# Fitting an antibody to a charged patch of loops

How does a binder grip a surface made mostly of loops, where acidic and basic side chains mingle with exposed backbone? Every polar group it buries gives up water and needs a new partner. That is the problem posed by this site on a mannose-6-phosphate isomerase-like protein (cupin superfamily) from Actinomycetota.

Target sequence: MNQNVVSDSADVYPAKFVSKPWGREMIFAEIDDLYVGKVLYVNAGESLSLQLHNEKTETICVVAGRGRLEFGSDPDALEGAAFGPGDVVHLPAGVLHRLSAEENLVVAEVSTAFSGWRDDVVRVDDRYGRSGTTAP

Starting antibody Fv: VH: QVQLQQSGPELVKPGASVKISCKASGYTFTDYFMNWVKQRPGQGLEWIGRINTDTGHTNYSEKFKGKATLTADKSSSTAYMHLSSLTSVDSAVYFCARQGSWDSETQVMDYWGQGTSVTVSS VL: DILLTQSPAILSVSPGERVSLSCRASQSVLSVLHWYQQRTNGSPRPLIKYRSTLESGIPSRFSGSGSGTDFTLNINSVESEDIADYFCQQALKLPYTFGAGTKLELK

Binder residues carry H: for the heavy chain or L: for the light chain, while target residues have no prefix. Numbering runs sequentially along each chain, without an antibody numbering scheme. All structures and outcomes here are computed predictions, unconfirmed by experiment. Each variant is compared with the baseline, the best design so far.

## The light chain near Val122

Q: For binding to the target, is the L:A91L variant predicted to be an upgrade or a downgrade?

A: An upgrade, and it becomes the baseline. This CDR-L3 position only grazes Val122 as either alanine or leucine, so target contacts do not explain the gain.

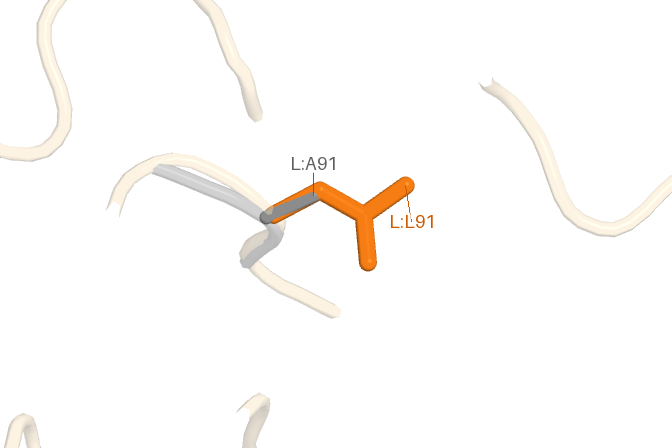
L:A91L is shown with the old side chain gray and the new one orange; target residues, blue in other close-ups, are too distant to appear. Dashes in these pictures mark polar contacts in a single prediction; the text follows the consensus of the predictions, so the two can differ.

## The target's Ser115 to Thr133 stretch

Q: Is predicted binding enhanced by H:H57Y together with H:E105D?

A: Yes, enhanced, and both replacements carry forward. In CDR-H2, H:His57 rests against Gly116; tyrosine keeps that contact and also packs against and hydrogen-bonds to Ser115. In CDR-H3, H:Glu105 merely brushes Asp126 and Arg130, whereas the shorter aspartate settles against Arg130 and hydrogen-bonds to Thr133. Either improved fit could account for the gain.

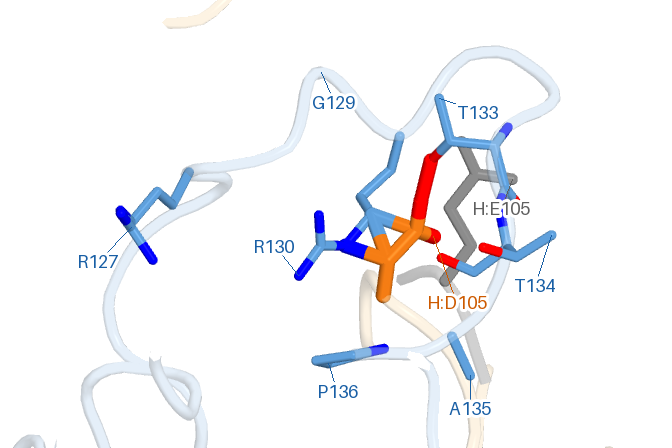
H:E105D is shown with nearby target residues, including Gly129, Arg130 and Thr133.

Q: Imagine the baseline changed only by H:D105E, L:K49L and L:Y50A. How would its predicted affinity compare?

A: Lower, so the baseline stays. H:Glu105 gives up the contacts with Arg130 and Thr133. Leucine cannot make the salt bridge from framework L:Lys49 to Asp126, and alanine removes the CDR-L2 ring of L:Tyr50 that lies along Arg123 to Asp126. The pose shifts, and L:Ser31 and L:Val32 lose their hold on Val124. Any of these losses could contribute.

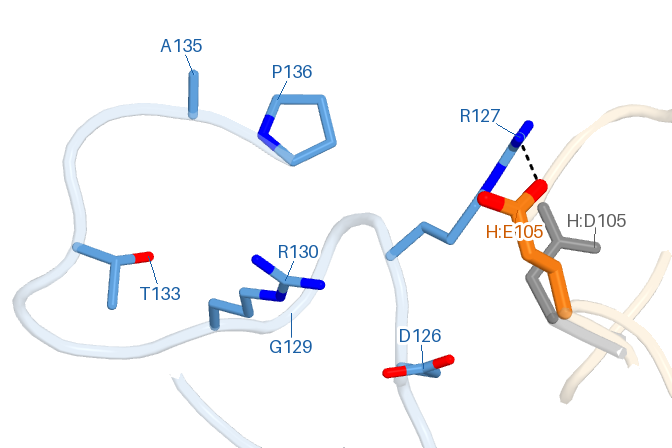
H:D105E appears with target residues including Asp126, Arg130 and Thr133.

## Around Val121, Val122 and Arg123

Q: Which prediction fits L:L91I: better, worse or tie?

A: Tie, and leucine stays. Both isomers only skim Val122. Since leucine outperforms alanine, hydrophobic bulk here may support the binder's own structure, with branching mattering little.

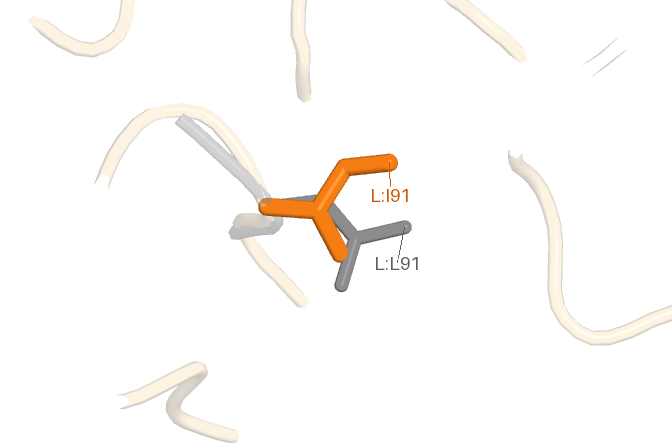
L:L91I is shown with no target residue near enough to draw.

Q: Is the variant with H:Y57I and H:W102L an upgrade or a downgrade in modelled binding?

A: A downgrade, and neither replacement is kept. H:Ile57 loses Ser115 and Gly116 and only brushes Asp119. In CDR-H3, H:Leu102 keeps tryptophan's Val121 contact and backbone hydrogen bond to Arg123, but trades Lys20 for Arg118 and Asp119. H:Asp105 also slips off Arg130. Losing tyrosine's reach and hydroxyl is a plausible cost, though it is not isolated.

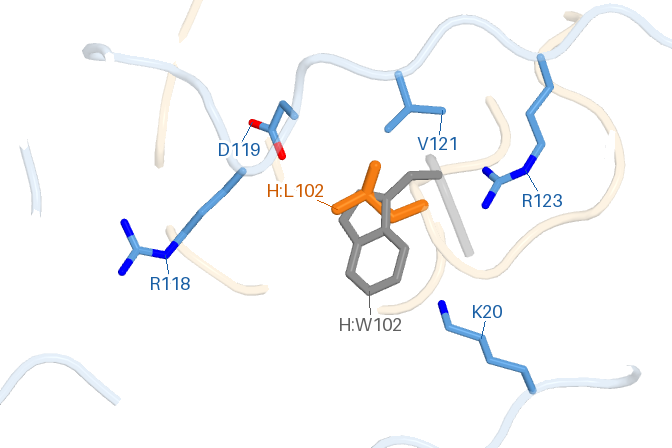
H:W102L is shown among target Lys20, Arg118, Asp119, Val121 and Arg123.

Q: Do H:W102E, H:D105Y and H:V108I, all in CDR-H3, enhance predicted binding?

A: Yes, and all three enter the baseline. H:Glu102 loses tryptophan's packing against Lys20 and Val121 but retains the backbone bond to Arg123. H:Tyr105 stays against Arg130 and exchanges the Thr133 hydrogen bond for one from its own backbone to Arg123. Neither H:Val108 nor H:Ile108 makes a lasting target contact.

The pose shifts, bringing H:Val2 against Gly132 and H:Asp103 against Lys20, while H:Arg98 hydrogen-bonds to the Gly132 backbone. H:Ser104 loses its backbone bond to Arg123, and L:Lys49 its salt bridge to Asp126. The gain may come from this overall reseating.

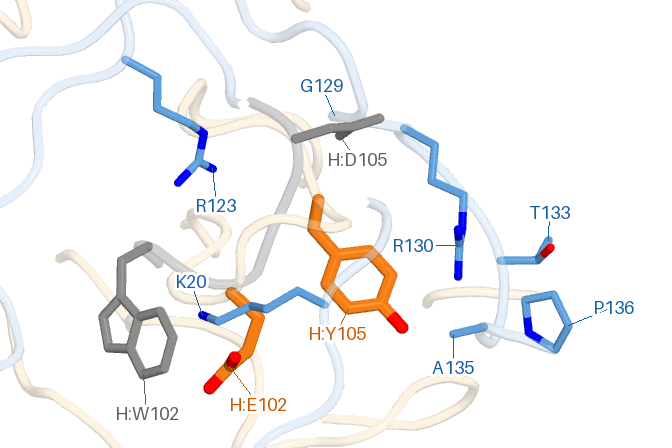
H:D105Y and H:W102E appear with target residues including Lys20, Arg123 and Arg130.

Q: Suppose the baseline takes on H:F33L, H:D103Y and H:Y105E. What affinity would you expect?

A: Far lower in the prediction, so the baseline holds. In CDR-H1, H:Phe33 lies against Asp119, which leucine hardly reaches. H:Asp103 forms salt bridges with Lys20 and Arg123 and a hydrogen bond to Trp22; neutral tyrosine instead rests on Val18. H:Glu105 leaves Arg123 and Arg130 for Pro21 as the pose shifts. Lost charge pairing is one likely cause among several.

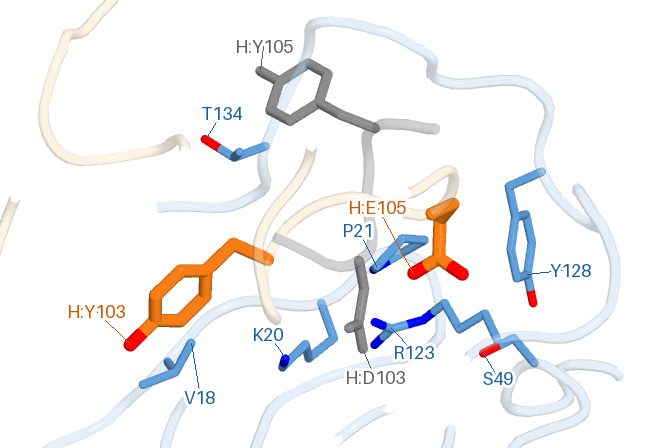
H:D103Y and H:Y105E are shown with target residues including Val18, Lys20, Pro21 and Arg123.

## CDR-H2 and the Ser115 to Asp119 edge

Q: How would you tag the predicted binding of a variant with H:D54H, H:Y57L and H:D110N: better, worse or tie?

A: Worse, by a wide margin, and it is dropped. In the baseline, H:Asp54 has no stable target contact, H:Tyr57 engages Ser115 and Gly116, and H:Asp110 in CDR-H3 sits against Ser131. The variant cannot be placed reliably on the target, so there are no new contacts to explain the result.

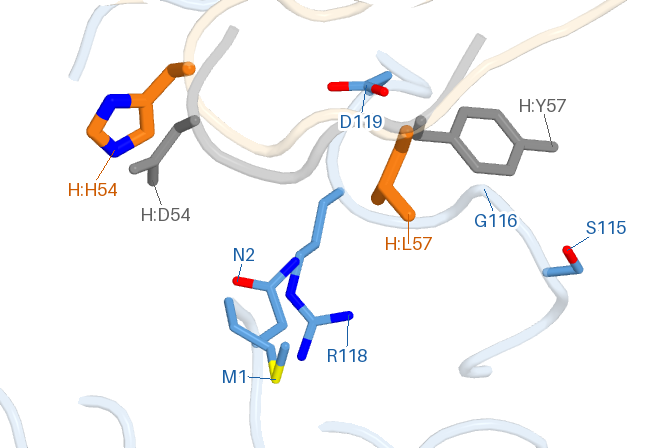
H:Y57L and H:D54H appear with target residues including Ser115, Gly116 and Asp119.

Q: Is H:N52K alone a predicted upgrade or downgrade?

A: A large downgrade, so asparagine stays. H:Asn52 packs against Asp119 and hydrogen-bonds to it; lysine keeps only the packing. The bond from H:Tyr57 to Ser115 also disappears, as do the Gly132 contacts of H:Val2 and H:Arg98. A positive charge beside aspartate looks attractive, but lysine is probably too long for this spot.

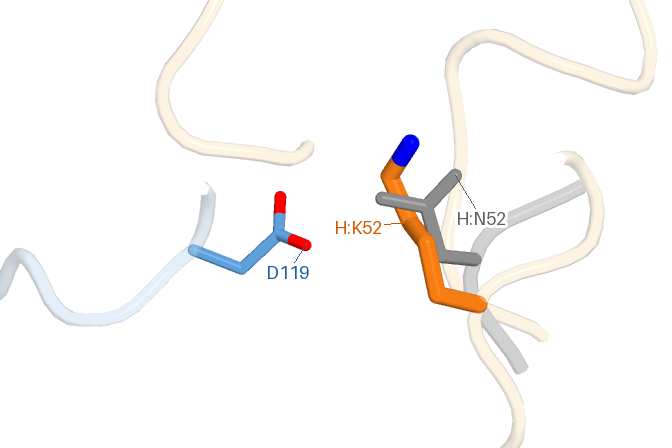
H:N52K is shown beside target Asp119.

Q: Is computed binding enhanced by H:N52L with L:K49Y?

A: No, it is greatly diminished, and neither replacement is kept. Leucine is close to asparagine in size, but its side chain cannot hydrogen-bond to Asp119. Framework L:Lys49 only grazes Gly129 in this baseline. That casts suspicion on H:Leu52, although the new tyrosine could also interfere, and no trustworthy pose emerges to settle it.

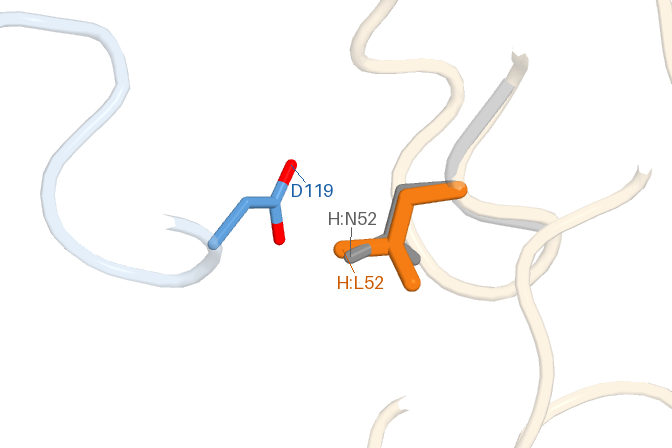
H:N52L is shown near target Asp119, with the variant laid onto the earlier design's pose.

## CDR-H3 and CDR-H1 facing Lys20 and Asp119

Q: Picture the baseline with just H:D103N and H:Y105E. How would its modelled affinity compare?

A: Lower, and the baseline stands. Asparagine resembles aspartate without the charge, and it leaves Lys20, Trp22 and Arg123 for faint contact with Ala135 and Pro136. H:Glu105 loses tyrosine's Arg130 packing and backbone bond to Arg123. In the shifted pose, H:Glu102 pairs with Lys20 and L:Lys49 with Asp126, but these salt bridges apparently do not compensate.

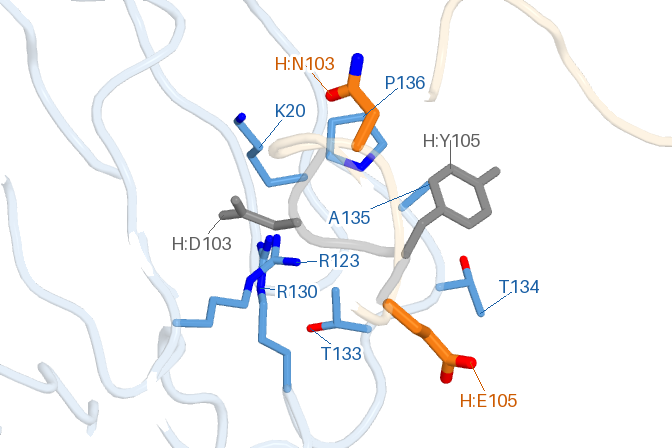
H:Y105E and H:D103N appear with target residues including Lys20, Arg123, Arg130 and Pro136.

Q: Better, worse or tie: what is the prediction for H:F33Y?

A: Tie, so phenylalanine remains. Both rings lie against Asp119, and tyrosine adds a hydrogen bond to it. That bond may only repay the cost of stripping water from its partners.

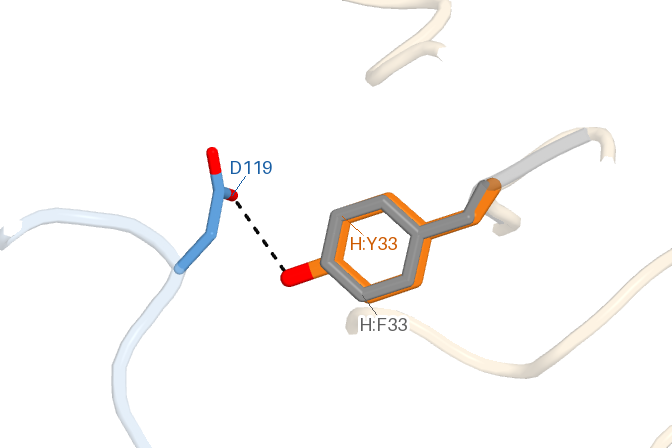
H:F33Y is shown next to target Asp119.

Q: Is H:R98L with H:D103N an upgrade or a downgrade in expected binding?

A: A steep downgrade, and it is set aside. At the base of CDR-H3, H:Arg98 hydrogen-bonds to the Gly132 backbone, whereas leucine finds no lasting contact. H:Asn103 lacks aspartate's salt bridges and only brushes Gly132 and Thr133. The pose moves, breaking the backbone pairing of H:Ser104 with Arg130. Both original side chains may help seat the loop.

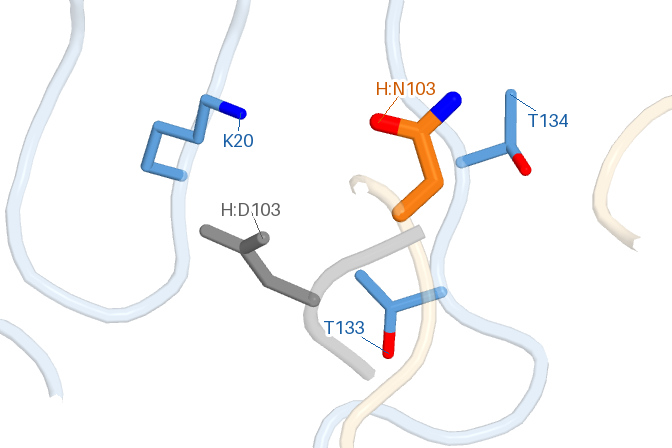
H:D103N is shown with target Lys20, Thr133 and Thr134, with the old binder laid onto the new pose.

Q: Does H:D103F on its own enhance predicted binding?

A: No, it diminishes it, and aspartate stays. Phenylalanine gives up Lys20, Pro21, Trp22 and Arg123 for a glancing contact with Val18. As the pose shifts, H:Tyr105 gains Pro21 and Tyr128, but hydrogen bonds to the Gly132 and Arg130 backbones are lost. Together with the tyrosine and asparagine variants, this suggests that the position needs a negative charge.

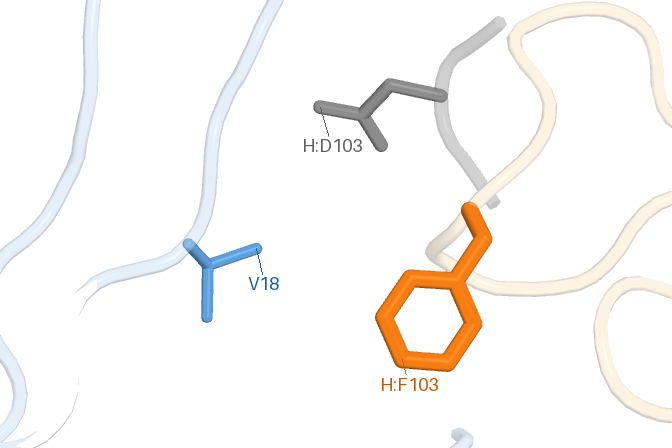
H:D103F is shown near target Val18, with the old binder laid onto the new pose.

## The whole interface

The best design carries L:A91L, H:H57Y, H:W102E, H:E105Y and H:V108I. Its predicted binding is far better than that of the starting design, and its interface is modelled with confidence.

Final sequence: VH: QVQLQQSGPELVKPGASVKISCKASGYTFTDYFMNWVKQRPGQGLEWIGRINTDTGYTNYSEKFKGKATLTADKSSSTAYMHLSSLTSVDSAVYFCARQGSEDSYTQIMDYWGQGTSVTVSS VL: DILLTQSPAILSVSPGERVSLSCRASQSVLSVLHWYQQRTNGSPRPLIKYRSTLESGIPSRFSGSGSGTDFTLNINSVESEDIADYFCQQLLKLPYTFGAGTKLELK

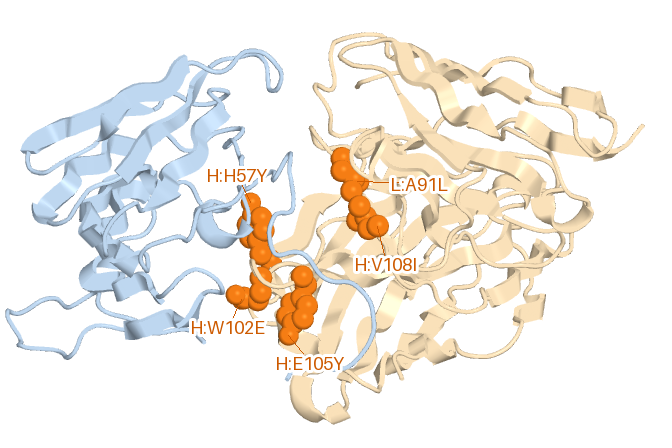
The final complex is shown with the target pale blue, the binder pale orange and side chains that differ from the start as orange spheres.

The predictions favor a CDR-H3 that pairs charges and follows the target's backbone. H:Asp103 offers a small acid to Lys20, Trp22 and Arg123, while H:Arg98, H:Ser104, H:Thr106 and H:Gln107 hydrogen-bond to backbone between Val121 and Gly132. At Asp119, they favor the short, polar H:Asn52 and accept either H:Phe33 or H:Tyr33. Near Val122, hydrophobic L:Leu91 and L:Ile91 serve about equally well.

Tyrosine appears well suited as H:Tyr57 against Ser115, H:Tyr105 against Arg130 and L:Tyr50 along Arg123 to Asp126, although that evidence comes only from combined replacements. The predictions argue against stripping away those rings, neutralizing H:Asp103, or putting a long basic or purely hydrophobic side chain in place of H:Asn52.